# Nanobody design against a bacterial helix-turn-helix protein

The nanobody covers a patch of a bacterial helix-turn-helix protein made up of a short helix, the loop that follows it, and one face of a later helix. An exposed phenylalanine lies in this patch, among glutamates, basic residues and a histidine.

Target sequence: MAEDIRKLFGKNLRKIRGAQKISQEELAFRCGLHRTYVSSVERGERNISLENIQKLAEALEVSMKDLIPEE

Starting nanobody sequence: QVQLQESGGGLVQAGGSLRLSCAASGSVSSSDTTGWYRQAPGKEREFVAAIFDDDDTSYADSVKGRFTISRDNAKNTVYLQMNSLKPEDTAVYYCAVLQWTRTRKLYWGQGTQVTVSS

Folding the sequences together gives this model.
């Protein structure tokens, strides 16, 4: 069966953030979300909302499409 | 809509302390997130610390244990207490405020110079 979409999103987020060499702490500031929330999203523990996907995308200067994982 | 004024920078000997202030005015909100960045000559601007609306804080690894961010909501002022300063801390320090309403708004102060001599 397909991998959990929350885990796929978290892996993709971590990859994009890591490529920019931005810590979870800095990303948290940039998007106004707590670091623990960012951490749990990257671990696939959150069913992230569209609004929070938008916050992450703007903070990382990518499109929301870039954050959505490919299957 | 939000104006930020940093103060408290200056020249200090290694091992010394400084406290930076960031006074906010204009359309400020208690839900604003405030952070500090710094930029040393020839280097990229880097994140230093942030304080969130619930007073939770975050720090760059390079300053953990030495710097403390705090807030006085009555004065709309955020402080960065910098202890055990090192020459590597020499930079222009910028206050930044993030407001998120319908869109993301990021406001920057003019910067304050911190110079740590050995």

All structures and outcomes here are computational predictions, plausible but not measured or verified by experiment. Residues are numbered sequentially along each chain, without an antibody numbering scheme.

At the start, binder residues from the framework and all three CDR loops surround target Phe29. The framework also meets target Glu25 and Glu26, CDR2 reaches His34, and CDR3 extends to Lys55 and Glu58. Each round changes the binder and compares it with the parent, the best design up to that point.

## Round 1: Asp56 to Ala

Changing Asp56 to Ala in CDR2 is favored by the calculation. The aspartate only grazes target His34, whereas the alanine rests against it. A small, nonpolar side chain may fit beside the ring more easily than a carboxylate that prefers to stay in water. This design becomes the parent.

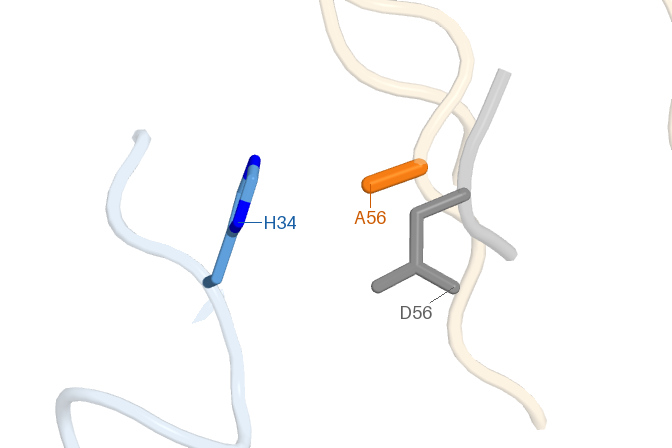
Asp56 to Ala beside target His34, with the old side chain in gray, the new one in orange and the target in blue. Throughout, dashed lines are the polar contacts of just the one model drawn; the description keeps to bonds found in a majority of the models.

## Round 2: Trp100 to Gln

With Trp100 changed to Gln in CDR3, predicted affinity falls. The tryptophan lies against target Lys55 and Glu58, while glutamine just brushes Gly32. Binder Leu98 also loses target Cys31, although binder Arg104 picks up Lys55. The broad indole ring probably covers the aliphatic parts of those charged side chains in a way glutamine cannot. Trp100 stays.

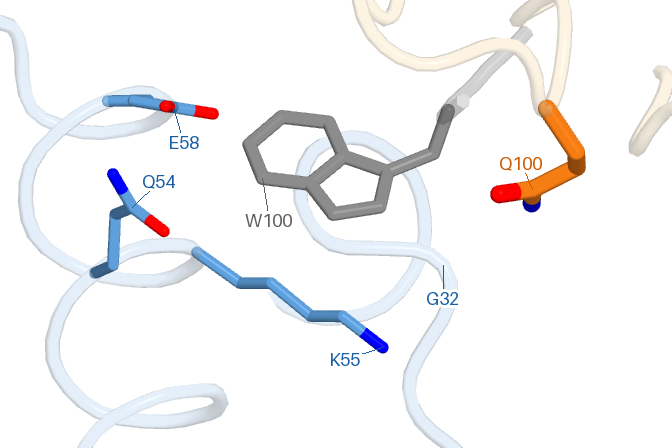
Trp100 to Gln, with target Gly32, Gln54, Lys55 and Glu58.

## Round 3: Thr33 to Glu

Thr33 to Glu, in CDR1, is strongly disfavored by the calculation. Threonine sits against target Phe29, and with glutamate the model finds no reliable binding arrangement. A longer, charged side chain is probably hard to bury beside this aromatic ring. The parent is kept.

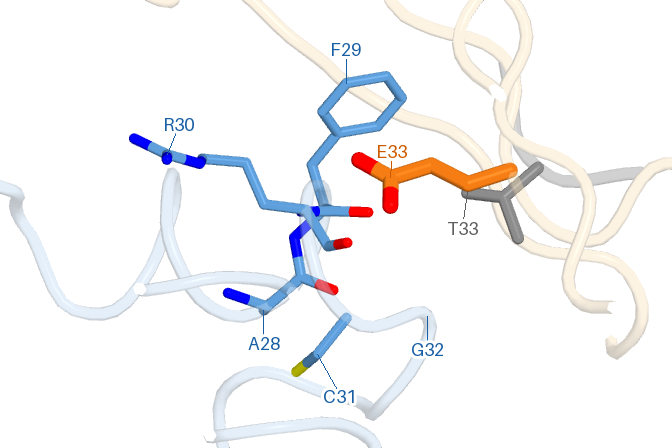
Thr33 to Glu near target Phe29 and its neighbors, with the variant laid onto the parent's pose.

## Round 4: Thr33 to Ala, Phe52 to Gly and Arg104 to Leu

Together, Thr33 to Ala (CDR1), Phe52 to Gly (CDR2) and Arg104 to Leu (CDR3) rank far lower than the parent. The complex can no longer be placed with confidence. In the parent, Thr33 touches target Phe29, Phe52 spans Ala28, Phe29 and Gly32 through His34, and Arg104 meets Arg30 and Glu58. Removing the Phe52 ring could leave a sizeable gap, but this round cannot separate the changes. None is kept.

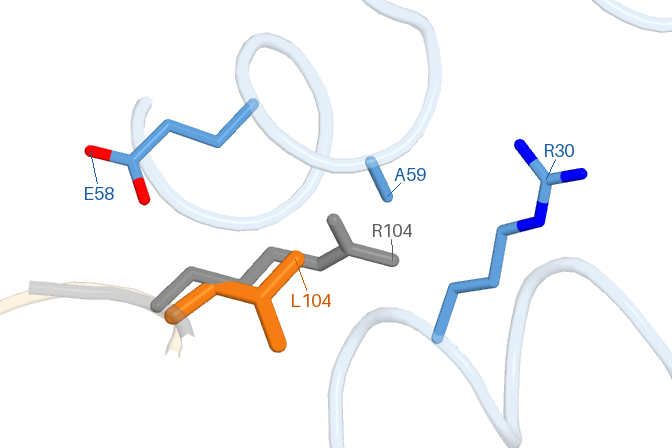
Arg104 to Leu, with target Arg30, Glu58 and Ala59.

## Round 5: Asp54 to Glu

Asp54 to Glu, in CDR2, is predicted to be deleterious. Aspartate forms a hydrogen bond with target His34, but glutamate makes no lasting contact with the target. Since the charge is the same, the extra methylene probably puts the carboxylate out of position. Asp54 is retained.

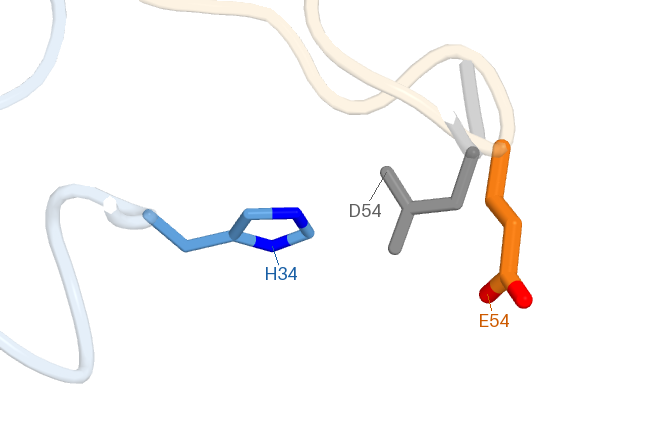
Asp54 to Glu beside target His34.

## Round 6: Asp54 to Gly

Changing Asp54 to Gly scores below the parent. Glycine has no side chain to offer target His34, and the hydrogen bond disappears. Taken with the glutamate result, this suggests that the position needs a polar group at the right reach. The parent stands.

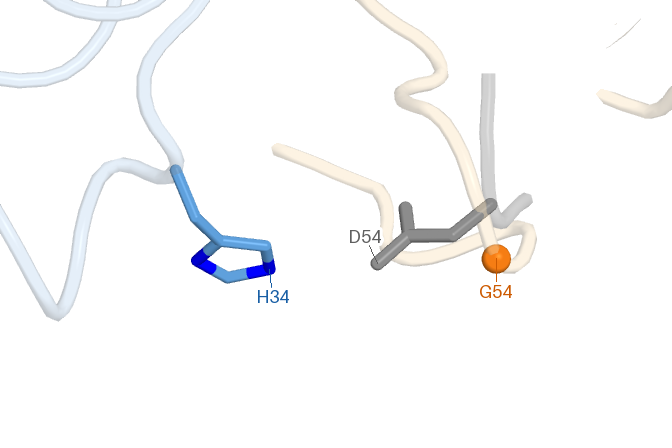
Asp54 to Gly beside target His34.

## Round 7: Arg102 to Gly

When Arg102 in CDR3 is changed to Gly, predicted affinity rises. Neither residue holds a steady contact with the target, so contacts do not explain the gain. Glycine may let the loop turn more easily, or losing a positive charge may help. Gly102 is carried forward.

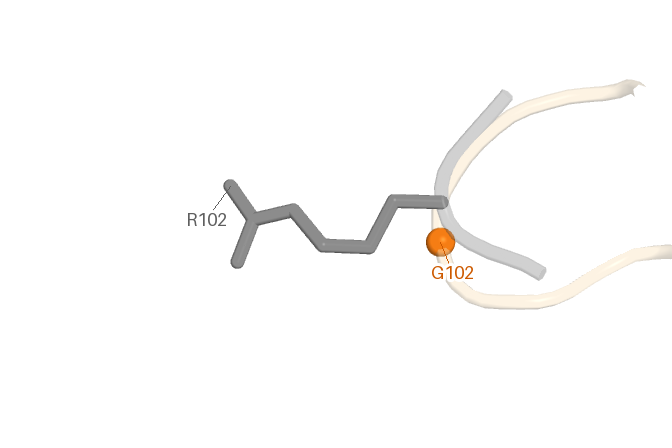
Arg102 to Gly, with no target residue close enough to be drawn.

## Round 8: Leu98 to Ala

Leu98 to Ala, in CDR3, ranks lower. Leucine touches target Phe29 and Cys31, and alanine keeps only Phe29. Binder Trp100 gains contact with target Gln54 but loses its hydrogen bond to the Cys31 backbone, and binder Arg104 loses its bond to the Arg30 backbone. Leucine seems to support this version of the loop, and it stays in the parent.

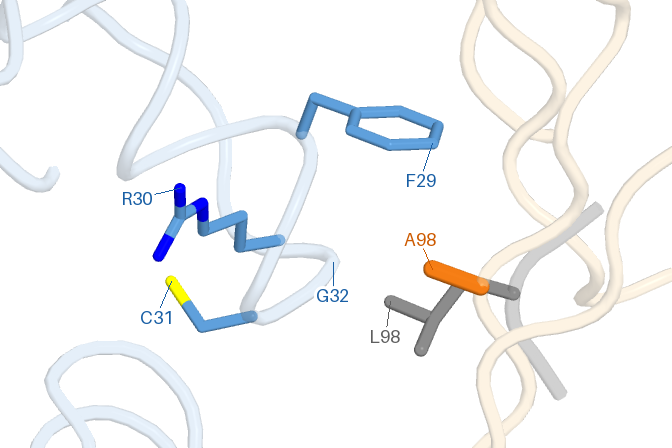
Leu98 to Ala, with target Phe29, Arg30, Cys31 and Gly32.

## Round 9: Phe52 to Leu, Leu98 to Ala and Arg104 to Leu

The combination of Phe52 to Leu (CDR2) with Leu98 to Ala and Arg104 to Leu (CDR3) is predicted to be beneficial. Leu52 keeps target Gly32 and His34 while giving up Ala28 and Leu33. Ala98 touches Phe29 and Arg30 in place of Phe29 and Cys31.

In the parent, Arg104 hydrogen-bonds to the backbone of target Arg30, at the price of bringing like charges together. Leu104 instead lies against Arg30, Glu58 and Ala59, and its backbone bonds to Glu58. New hydrogen bonds also link the binder's Gly102 backbone to target Gln54, and binder Thr103 to Glu58.

These gains appear to outweigh contacts lost by binder Ala56, Trp100 and Leu106. Ala98 is disfavored alone, so its effect may depend on its neighbors, or the other changes may offset it. All three enter the parent.

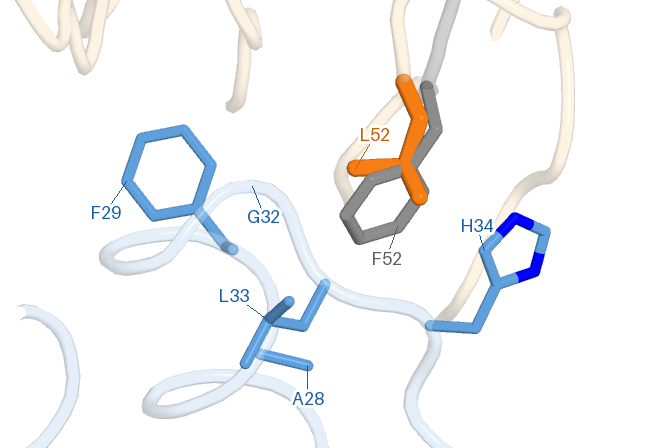
Phe52 to Leu, with target Ala28, Phe29, Gly32, Leu33 and His34.

## Round 10: Leu52 to Tyr

Leu52 to Tyr, in CDR2, scores far below the parent. Tyrosine adds target Ala28, Phe29 and Leu33 to the leucine's Gly32 and His34, and hydrogen-bonds to the Leu33 backbone. Binder Ala56 regains His34, while binder Ser58 loses Glu25. These contacts do not account for so large a drop, though the bulkier ring may shift CDR2. Leu52 remains.

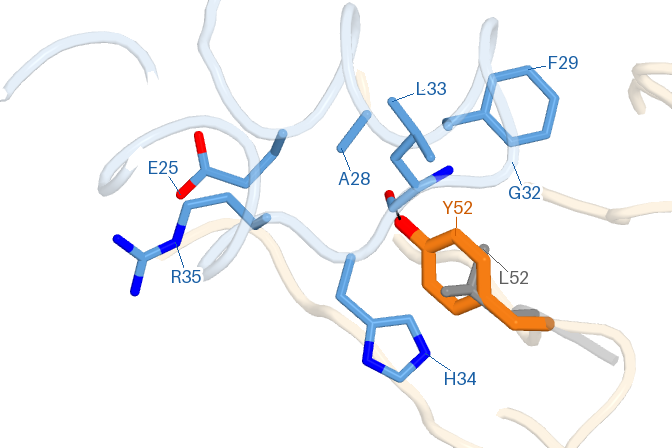
Leu52 to Tyr, with target Glu25, Ala28, Phe29 and Gly32 through Arg35.

## Round 11: Ser58 to Lys

Ser58 to Lys in CDR2 is strongly disfavored by the calculation. Serine sits against target Glu25, and with lysine no dependable pose emerges. Although lysine could in principle pair with the glutamate, it may be too long for the space or come too near target Arg35. The change is dropped.

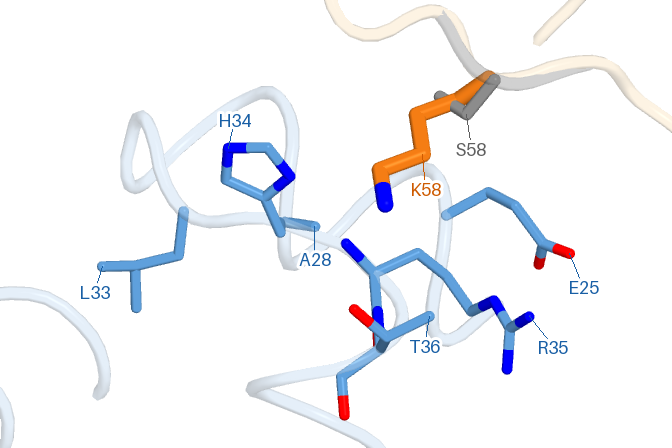
Ser58 to Lys near target Glu25, His34 and Arg35, with the variant laid onto the parent's pose.

## Round 12: Ser58 to Val

Ser58 to Val ranks higher than the parent. Valine keeps the contact with target Glu25, and binder Thr33 gains a hydrogen bond to the backbone of target Phe29. A compact, branched side chain plausibly fits better against the glutamate's methylenes and may steady the binder's strand. The Val58 design is the new parent.

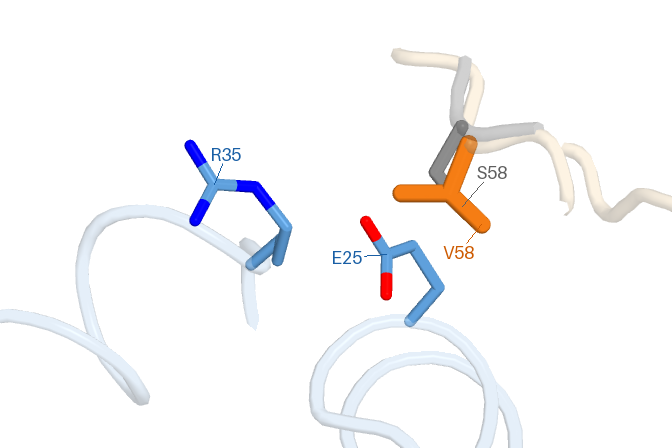
Ser58 to Val, with target Glu25 and Arg35.

## Round 13: Leu52 to Ile

Changing Leu52 to Ile in CDR2 lowers predicted affinity. In this parent, leucine touches target Leu33 and His34. Isoleucine leaves His34 and covers Ala28, Phe29, Gly32 and Leu33. Binder Ala56 meets His34, but Asp54 loses its hydrogen bond there. Branching closer to the backbone may disturb how CDR2 meets the histidine. Leu52 is kept.

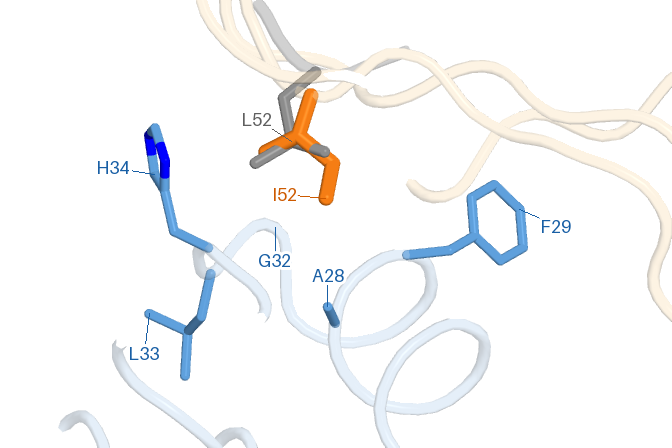
Leu52 to Ile, with target Ala28, Phe29, Gly32, Leu33 and His34.

## Round 14: Ala50 to Pro, Asp54 to Tyr and Val97 to Phe

Ala50 to Pro and Asp54 to Tyr (CDR2), made with Val97 to Phe (CDR3), are predicted to be highly deleterious. Position 50 still touches target Phe29, and position 97 still only skims it. Tyr54 leans on target His34 without the aspartate's hydrogen bond. Binder Leu52 loses His34, and binder Lys64 loses its salt bridge to Glu25. The lost bonds or a proline within a strand could be responsible, but no change can be singled out. All are discarded.

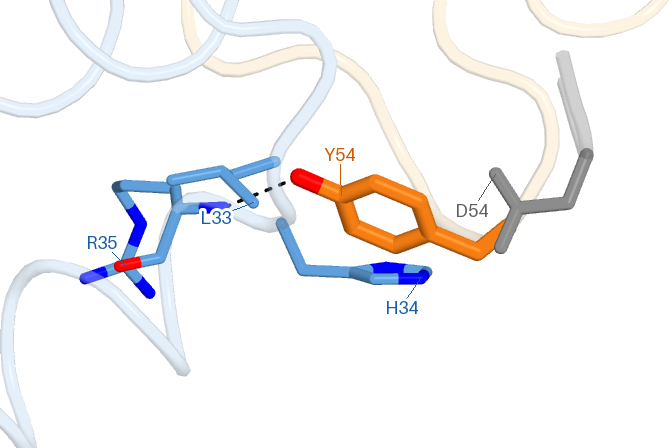
Asp54 to Tyr near target Leu33, His34 and Arg35, with the parent laid onto the new pose.

## Round 15: Val58 to Arg

Val58 to Arg, in CDR2, ranks far lower. Valine fits against target Glu25, whereas arginine leaves the model without a trustworthy pose. As with lysine, a long, positive side chain seems unsuited to this spot despite the nearby acid. Val58 stays.

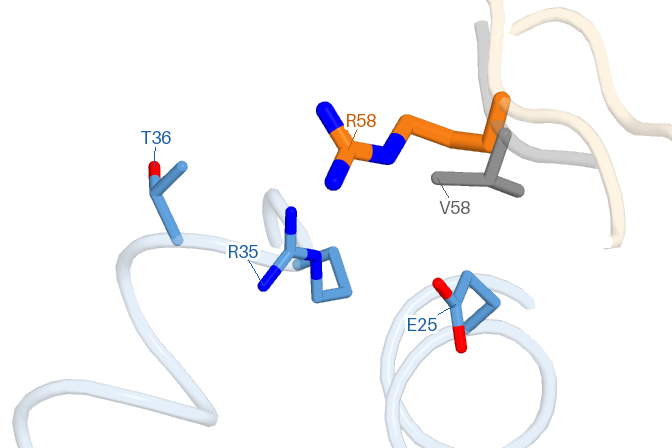
Val58 to Arg, with target Glu25, Arg35 and Thr36.

## Round 16: Thr33 to Ala

Thr33 to Ala, in CDR1, is predicted to be about neutral. Alanine still touches target Phe29 but cannot make threonine's hydrogen bond to its backbone. Binder Ala56 gains His34, and the salt bridge from binder Lys64 to Glu25 is lost. Small size appears to matter more here than the hydroxyl. The parent keeps Thr33.

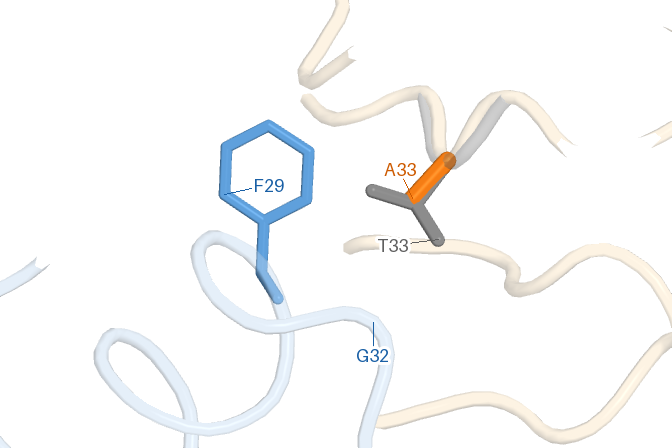
Thr33 to Ala, with target Phe29 and Gly32.

## Round 17: Leu104 to Arg

Returning Leu104 to Arg in CDR3 makes predicted affinity fall sharply. Arginine keeps the contact and backbone hydrogen bond with target Glu58 but loses Ala59, and the binder's Lys64 salt bridge also goes. This reversal isolates one of the round 9 changes and shows that leucine matters in this parent, probably because it suits the nonpolar surface at Ala59. Leu104 is retained.

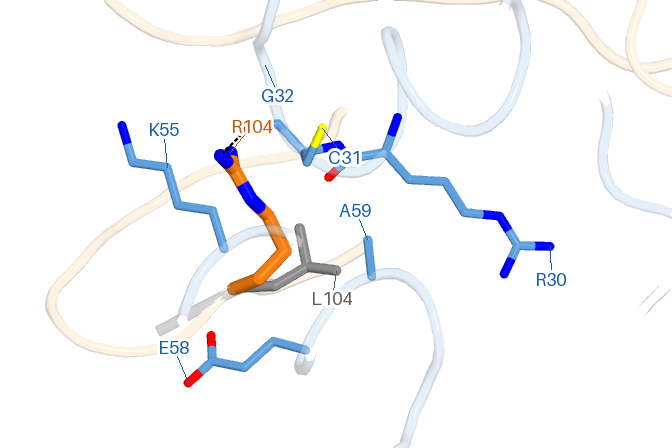
Leu104 to Arg, with target Arg30, Cys31, Lys55, Glu58 and Ala59.

## Round 18: Leu52 to Gln, Tyr59 to Gln and Ala98 to Tyr

Leu52 to Gln and Tyr59 to Gln (CDR2), combined with Ala98 to Tyr (CDR3), score below the parent. Gln52 touches target Gly32 and bonds to the Leu33 backbone, but gives up leucine's packing against Leu33 and His34. Gln59 loses a marginal contact with Glu25. Tyr98 keeps Phe29 and Arg30 and adds a hydrogen bond to Arg30, while binder Ala96 loses Phe29. The new bonds may not repay the lost packing, though the individual effects are unknown. The parent is unchanged.

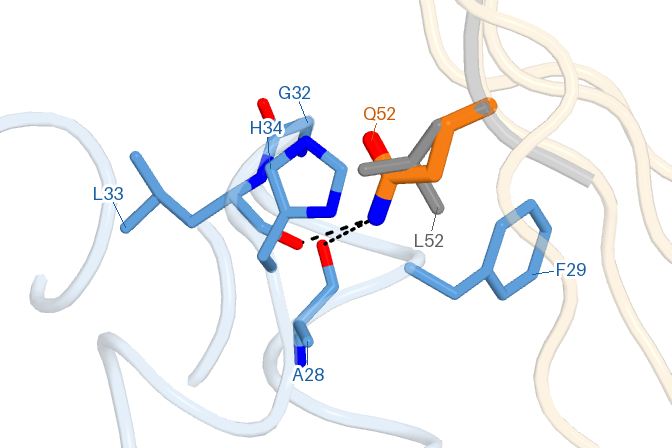
Leu52 to Gln, with target Ala28, Phe29, Gly32, Leu33 and His34.

## The final design

The best design is the one from round 12, which ranks far higher than the start and has a confidently modelled interface. It carries Phe52 to Leu, Asp56 to Ala, Ser58 to Val, Leu98 to Ala, Arg102 to Gly and Arg104 to Leu.

Final nanobody sequence: QVQLQESGGGLVQAGGSLRLSCAASGSVSSSDTTGWYRQAPGKEREFVAAILDDDATVYADSVKGRFTISRDNAKNTVYLQMNSLKPEDTAVYYCAVAQWTGTLKLYWGQGTQVTVSS

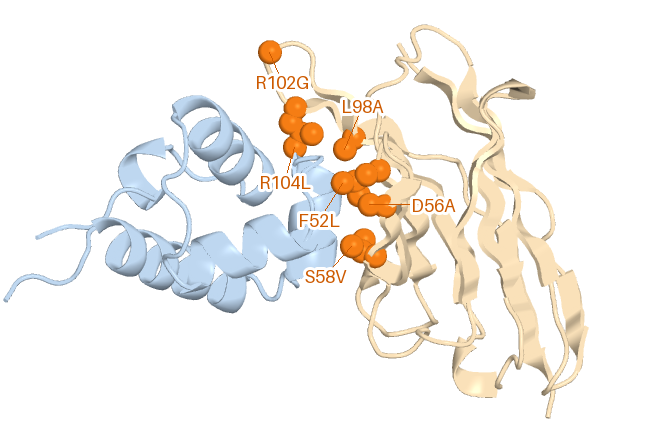
The final complex, with the target in pale blue, the binder in pale orange and the side chains that differ from the start as orange spheres.

## What this target wants from a binder

The predictions favor an uncharged pocket around target Phe29, formed by binder Thr33, Tyr37, Phe47, Ala50, Ala96, Ala98 and Leu106. Position 33 suits a small residue, either threonine or alanine. Alanine at 98 is supported only alongside Leu52 and Leu104.

At target Leu33 and His34, the calculation prefers leucine at binder position 52 and a hydrogen-bonding aspartate at 54, with alanine nearby at 56. Beside target Glu25 it prefers a compact valine at 58. Framework Lys64 and Tyr37 bond to Glu25 and Glu26 respectively, although neither is varied in these rounds.

Along the target helix bearing Gln54 to Ala59, the favored CDR3 has a broad aromatic ring at 100, glycine at 102 and a hydrophobic leucine at 104, with hydrogen bonds to Gln54 and Glu58.

The predictions argue against glutamate at 33, tyrosine or isoleucine at 52, a longer or absent side chain at 54, glutamine at 100, and long, positive side chains at 58 and 104. On this surface, neither a nearby opposite charge nor a wider set of contacts is enough to ensure higher predicted affinity.